# Changing side chains on a minibinder for an Aha1-like domain

The target was the Activator of Hsp90 ATPase homologue 1/2-like C-terminal domain-containing protein from Actinomycetota.

Target sequence: MAEFTDSIDIAAPPEAVFAYLTTNEGMTAWMGEFADLDPRRGGRFAVDIAGHPVRGEFLDVDPHSRVVVSWGFAGSDDLPAGASTVEFRLTPTSAGTRVDLRHSDLPEVSVPGHAEGWSHFLSRLVIAGTGADAGPDTWVPLPDRPH

Starting binder sequence: MIEEIYRRVRERLERLGFKISKAKVGRNYVEIAARRDEYTVAATIVEKNGNLYYLKLYIFKGDDPILNMPISVDGDVVLRKALDILDNIEDIFR

Co-folded model of the target and the binder:
Amino acid sequence: MAEFTDSIDIAAPPEAVFAYLTTNEGMTAWMGEFADLDPRRGGRFAVDIAGHPVRGEFLDVDPHSRVVVSWGFAGSDDLPAGASTVEFRLTPTSAGTRVDLRHSDLPEVSVPGHAEGWSHFLSRLVIAGTGADAGPDTWVPLPDRPH
Amino acid sequence: MIEEIYRRVRERLERLGFKISKAKVGRNYVEIAARRDEYTVAATIVEKNGNLYYLKLYIFKGDDPILNMPISVDGDVVLRKALDILDNIEDIFR
């Protein structure tokens, strides 16, 4: 069992950043093409990311401070739906919000791809979380990139 | 050009019974997503220098990808391919 962690700073207050983790429009501003989110304990967490169906549920939702979801891929043997845990912790700072991400319960084989994906998506969240346009997401994950 | 592409895609999807769930139209790009029952369509189209140069198109039935076409092409090829896919989208759902 392995984990990935990273942190970013967003120039916006925590209540504004929180909406990007808990609303369909907010989520797809930085990660995924489609989202179906019910941000309450036991609610559905579904995001389609670069052609891959991420599925899980909200495990904990503390308004403006913390979001925990289960995370996996529908149809995956390596990381099935709901099989790992993603925690976003939001802390106010003088310039906005620090977001600490912890993705735990990852199989070792899944760590490199998730590290690459999180690096990409978190860089978009830094922009989108301020209300700015992060632009079109033209990134394609390896190794499934088409020719 | 980009607004006309958006209009054609949106109208095609609505004619097929989809409801738009995301529509983001920037200066040089469109991101659109729509759902009908268990079907989801998501498209990203980017224009550069007056030409279409990127098309990403994903179609799902529930959790199953039916079409996954992240491509980067240039000019008239991108437009023609996107329109061909939309013209045949009904065959995917029949």

All structures and binding effects here were predicted by a model, and none was measured.

## 1. Positions 29, 35 and 78

The first variant changed the binder's Y to A at position 29, R to S at 35 and V to I at 78. On strand 2, Y29 had hydrogen-bonded to target D133 and rested against G135 and P136, while R35 touched target F34. V78, in helix 2, had no lasting contact.

The variant ranked far lower than its parent, the starting design, and was dropped. The model could not place it reliably on the target, leaving the cause unclear.

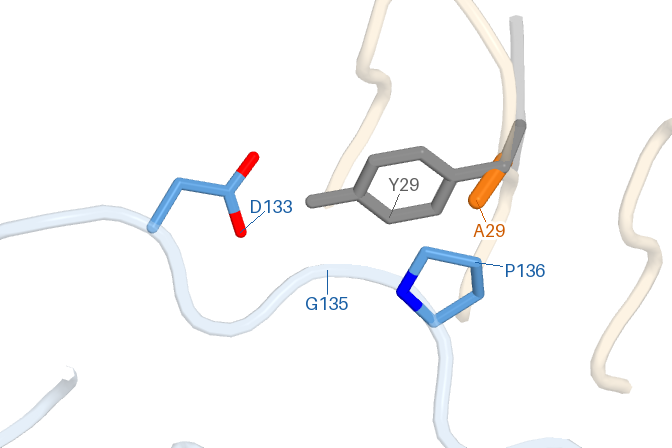
Y to A at position 29, overlaid on the parent's pose, with the old side chain gray, the new one orange and target D133, G135 and P136 blue. Here and below, any dashes link polar atoms that lie close in one sampled model; the text counts only contacts that most of the models share.

## 2. Position 81

K to I at position 81 altered a helix 2 residue with no stable target contact. Predicted affinity increased, and this variant became the parent. The isoleucine did not engage the target either, so contacts did not explain the gain.

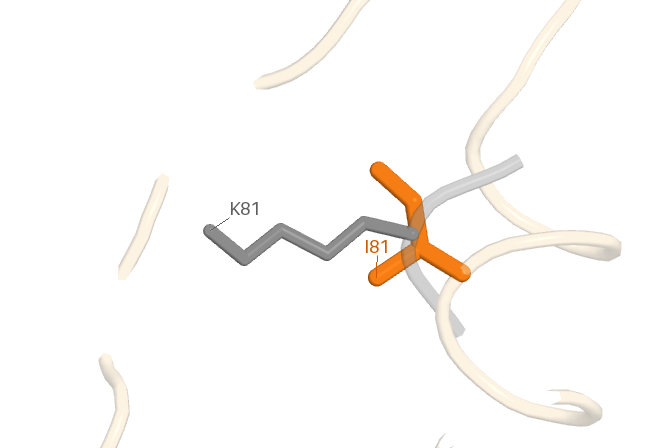
K to I at position 81, with no target residue near enough to show.

## 3. Position 56

On strand 4, K to Y at position 56 replaced a lysine that formed a salt bridge with target E33 and a hydrogen bond to the D137 backbone. The variant ranked lower and was set aside. Tyrosine lay against target T138, which binder Y54 stopped touching. A neutral ring probably could not stand in for a positive charge beside E33.

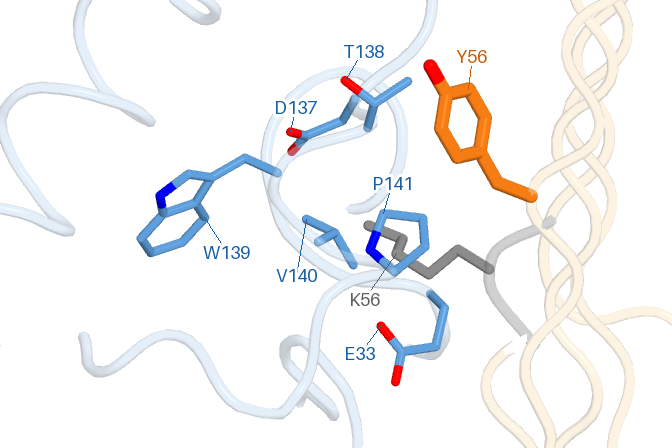
K to Y at position 56, with target E33 and D137 through P141.

## 4. Positions 29 and 40

Y to F at position 29 removed the hydroxyl that bonded to target D133, and T to Y at 40 enlarged a strand 3 residue touching target F34. By the model, this variant was less likely to bind, so the parent stayed. F29 still met target P136, while Y40 contacted target E33 and D48 instead of F34. Either change could have been responsible.

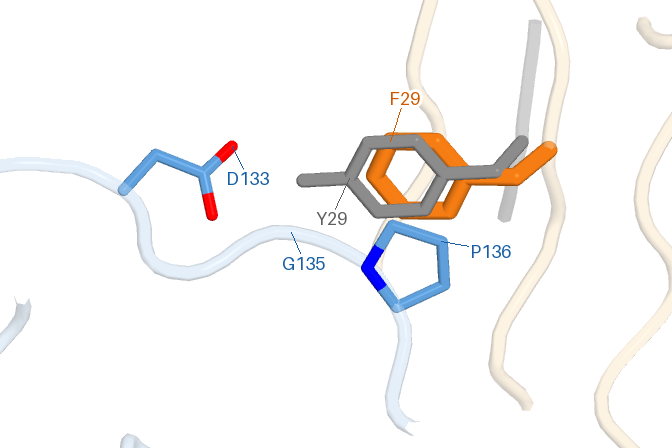
Y to F at position 29, beside target D133, G135 and P136.

## 5. Position 29

Y to A at position 29 was next made alone, removing the side chain that reached target D133, G135 and P136. Predicted affinity was essentially unchanged, and the parent was retained.

Alanine still touched target P136. Binder K22 gained a hydrogen bond to the target's G32 backbone, while binder V46 and Y54 lost contacts, so gains may have offset losses. The first variant's fall therefore probably involved its other changes.

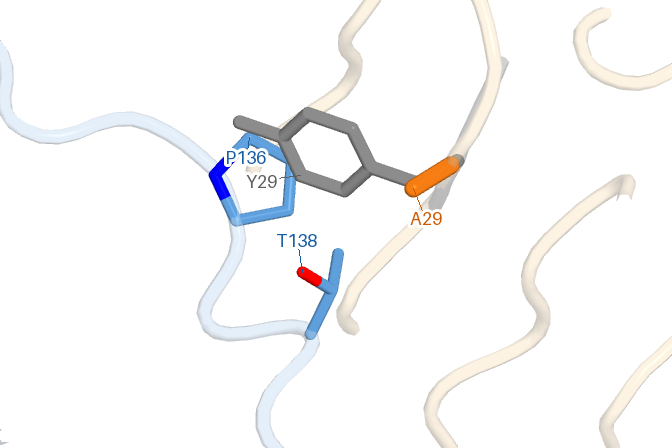
Y to A at position 29, with the parent overlaid on the new pose near target P136 and T138.

## 6. Position 31

E to N at position 31 shortened a strand 2 residue that lay against target P136 and hydrogen-bonded to the D137 backbone. Predicted affinity decreased, and the change was discarded. Asparagine made no persistent contact, suggesting that glutamate's reach or its carboxylate mattered at this target loop.

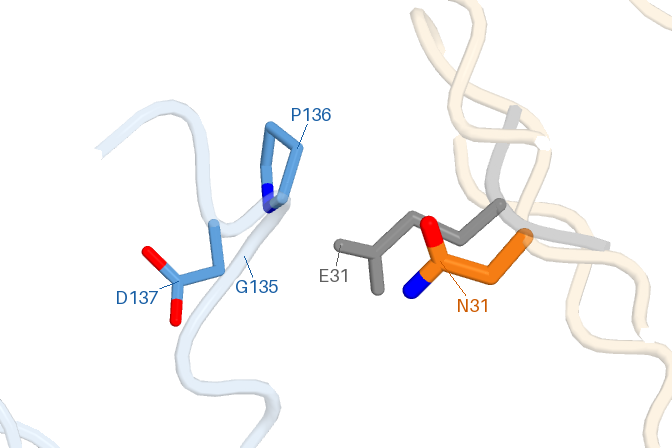
E to N at position 31, near target G135, P136 and D137.

## 7. Positions 21 and 70

This variant paired S to R at position 21, on strand 1, with P to N at 70, on strand 5. The old residues touched target F34 and V140, respectively. It ranked higher and became the parent.

Both new residues kept the same partners. Arginine may have covered the F34 ring better, or asparagine may have suited a strand better than proline, but neither was tested alone.

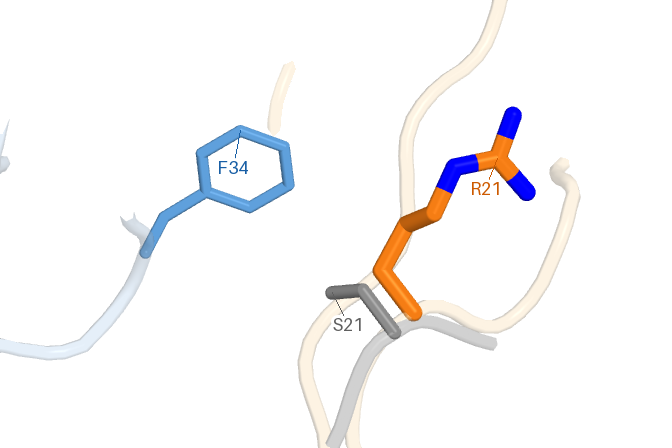
S to R at position 21, beside target F34.

## 8. Positions 54 and 56

Strand 4 received Y to L at position 54 and K to N at 56. Y54 had contacted target T138, and K56 had bonded to target E33 and D137. Predicted affinity decreased sharply, and neither change was kept.

L54 lost hold of the target, and N56 only grazed D137. As in variant 3, losing the salt bridge was a plausible cause, though the missing Y54 ring may have contributed.

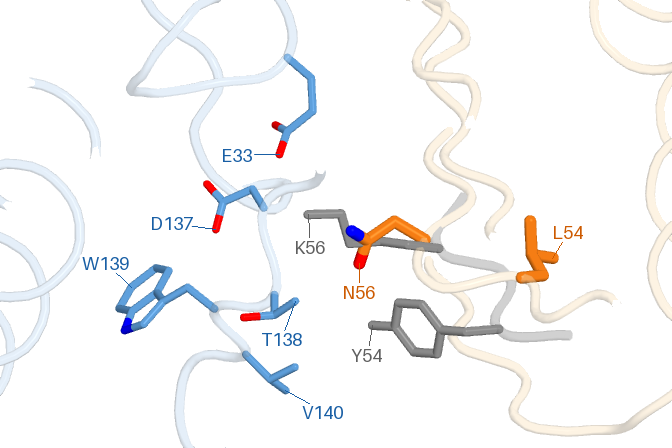
K to N at position 56 and Y to L at 54, with target E33 and D137 through V140.

## 9. Positions 40 and 70

T to F at position 40 and N to I at 70 put more hydrophobic residues at sites touching target F34 and V140, respectively. The variant ranked far below the parent and was dropped. Both contacts survived and F40 also reached target E33, but binder F60 lost target D48. The added bulk may have disturbed the neighboring fit.

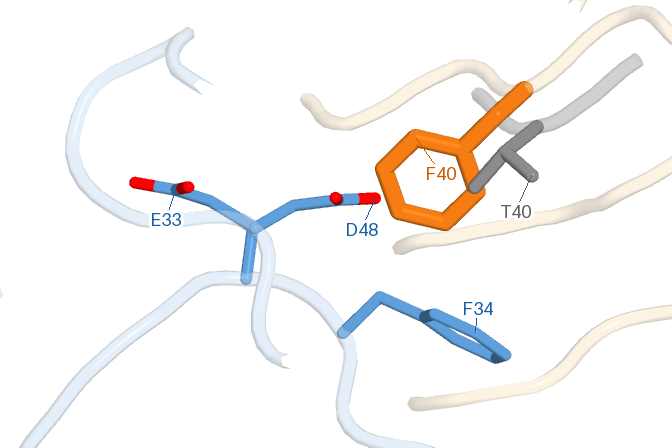
T to F at position 40, with target E33, F34 and D48.

## 10. Position 26

G to P at position 26 altered a strand 1 site with no regular target partner. The ranking hardly moved, so the parent stayed. Proline brushed target D133. Binder K24 no longer sat near the like-charged target R124, but binder E31 lost its backbone hydrogen bond, and these effects may have cancelled.

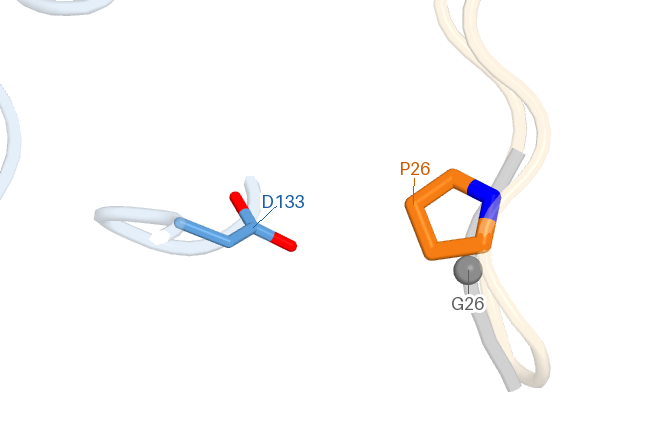
G to P at position 26, near target D133.

## 11. Positions 47, 60 and 71

The changes were E to R at position 47, F to L at 60 and I to L at 71. F60, on strand 4, had touched target D48, G51, H52 and P53. The others, on strands 3 and 5, had no stable contacts. Predicted affinity increased greatly, and all three were carried into the new parent.

L60 touched only target D48, while R47 and L71 stayed out of contact. Binder K56, however, now also met target A50 and T138 and hydrogen-bonded to the W139 backbone. The smaller leucine may have let the sheet settle closer, although no single change could be credited.

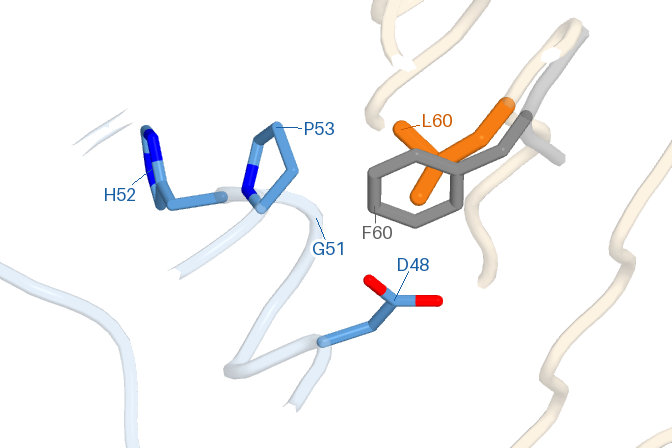
F to L at position 60, with target D48, G51, H52 and P53.

## 12. Position 29

Y to V at position 29 replaced the tyrosine that bonded to target D133 and leaned on P136. The model judged this variant far less likely to bind, and it was discarded.

Valine kept only the P136 contact. Alanine had given up the same hydrogen bond without penalty, so that loss was an incomplete explanation. Valine's branched shape or the different parent may have mattered.

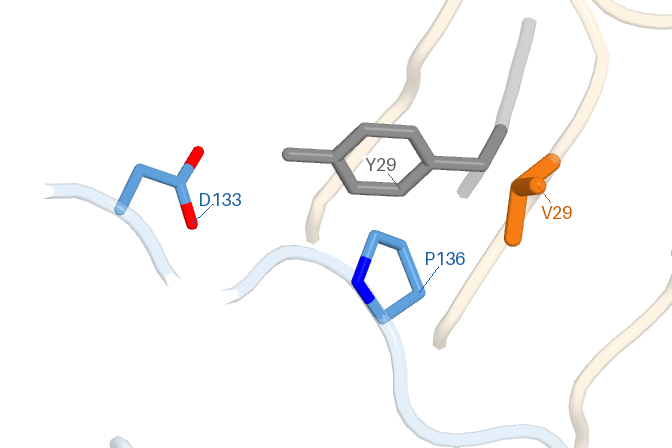
Y to V at position 29, beside target D133 and P136.

## 13. Position 60

L to E at position 60 introduced a charge where leucine touched target D48. The variant ranked far lower, so leucine stayed. Glutamate formed a salt bridge with target R55 but sat near the negative D48, and binder K56 lost its recently gained contacts. Repulsion and a shifted fit probably outweighed the new pairing.

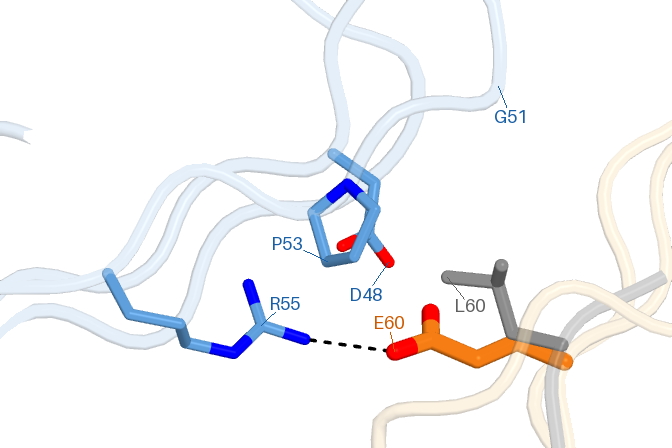
L to E at position 60, with target D48, G51, P53 and R55.

## 14. Positions 44 and 68

T to Y at position 44 came with N to I at 68. T44, on strand 3, had skimmed target P136 through T138, and N68, on strand 5, had hydrogen-bonded to the target's A50 backbone. A large decrease in predicted affinity left the parent in place.

Y44 gained a hydrogen bond to target E33, while I68 traded its bond for contact with target G51. Binder E31 lost its grip on target P136 and D137, perhaps crowded out by the new ring.

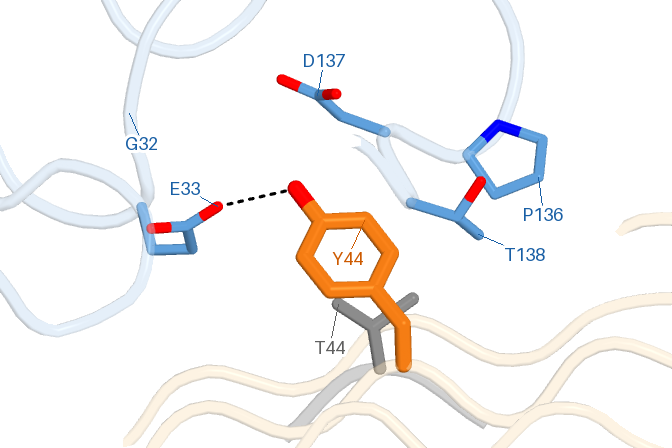
T to Y at position 44, with target G32, E33 and P136 through T138.

## 15. Positions 40, 62 and 68

This variant combined T to Y at position 40, G to D at 62 and N to S at 68. T40 had touched target F34, the loop residue G62 had grazed target R55, and N68 had bonded to target A50. It was much less likely to bind, by the model, and was not kept.

Y40 hydrogen-bonded to the target's E33 backbone, D62 found no stable partner, and S68 only brushed target G51. Binder R21 and R35 left target F34, and binder E31 lost its backbone bond. These losses apparently outweighed the new contacts.

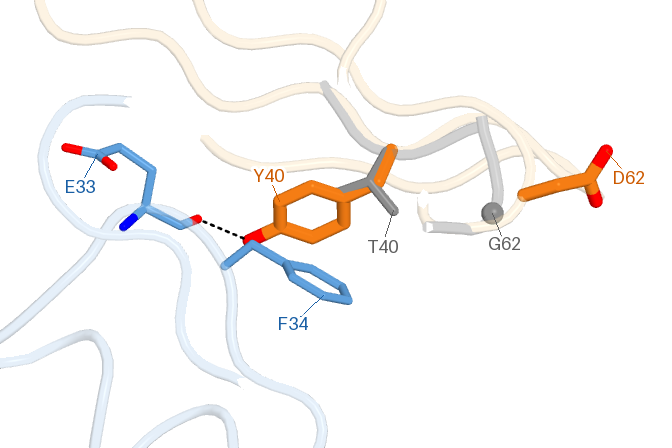
T to Y at position 40 and G to D at 62, with the parent overlaid on the new pose and target E33 and F34 shown.

## 16. Positions 29, 46 and 70

Y to F at position 29 joined V to F at 46 and N to W at 70. Y29 had bonded to target D133 and, like V46 on strand 3, touched target P136. N70 had only light contact with target V140. The variant ranked far lower and was dropped.

F29 kept only target P136, F46 shifted to target T138, and W70 lay against target V140. Binder Y54 and K56 both lost T138, suggesting that F46 displaced them, though its effect was not isolated.

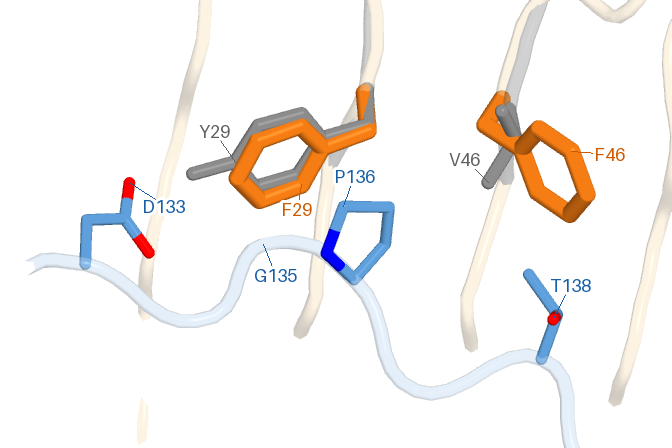
Y to F at position 29 and V to F at 46, with target D133, G135, P136 and T138.

## What the predictions favored

The best design was variant 11, which ranked far above the start and had a confidently modelled interface. It carried S to R at position 21, E to R at 47, F to L at 60, P to N at 70, I to L at 71 and K to I at 81.

Final binder sequence: MIEEIYRRVRERLERLGFKIRKAKVGRNYVEIAARRDEYTVAATIVRKNGNLYYLKLYILKGDDPILNMNLSVDGDVVLRIALDILDNIEDIFR

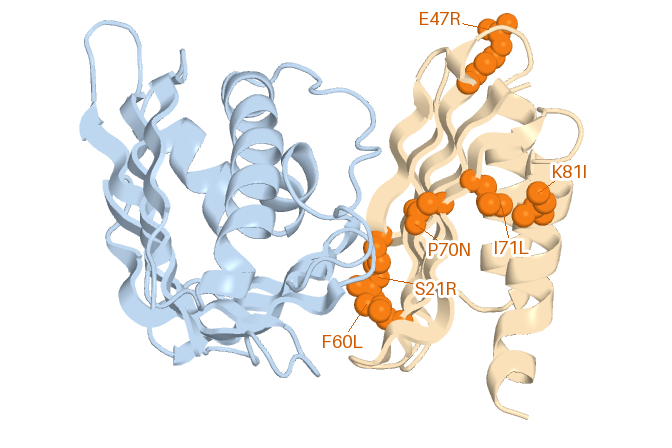
The final complex, with the target pale blue, the binder pale orange and side chains that differ from the start as orange spheres.

The predictions favored a binder sheet whose long polar side chains reached the target's E33 and its loop from D133 to V140. The clearest preferences were binder K56, pairing with E33 and bonding to the loop backbone, and binder E31, bonding to the same loop. Position 60 suited a moderate, uncharged side chain such as leucine beside target D48. Position 29 accepted tyrosine, and alanine in an earlier parent. In the best design, binder R21, R35 and T40 also surrounded target F34, while binder Y58 and N68 hydrogen-bonded to the target backbone at D48 and A50.

The predictions disfavored replacing K56, shortening E31, and placing an acid at position 60 or valine at 29. Aromatic residues at 40, 44 or 46 and replacements of N68 appeared only in lower-ranked variants, though always alongside other changes. Added contacts generally did not help when they came at the expense of those made by binder E31 and K56.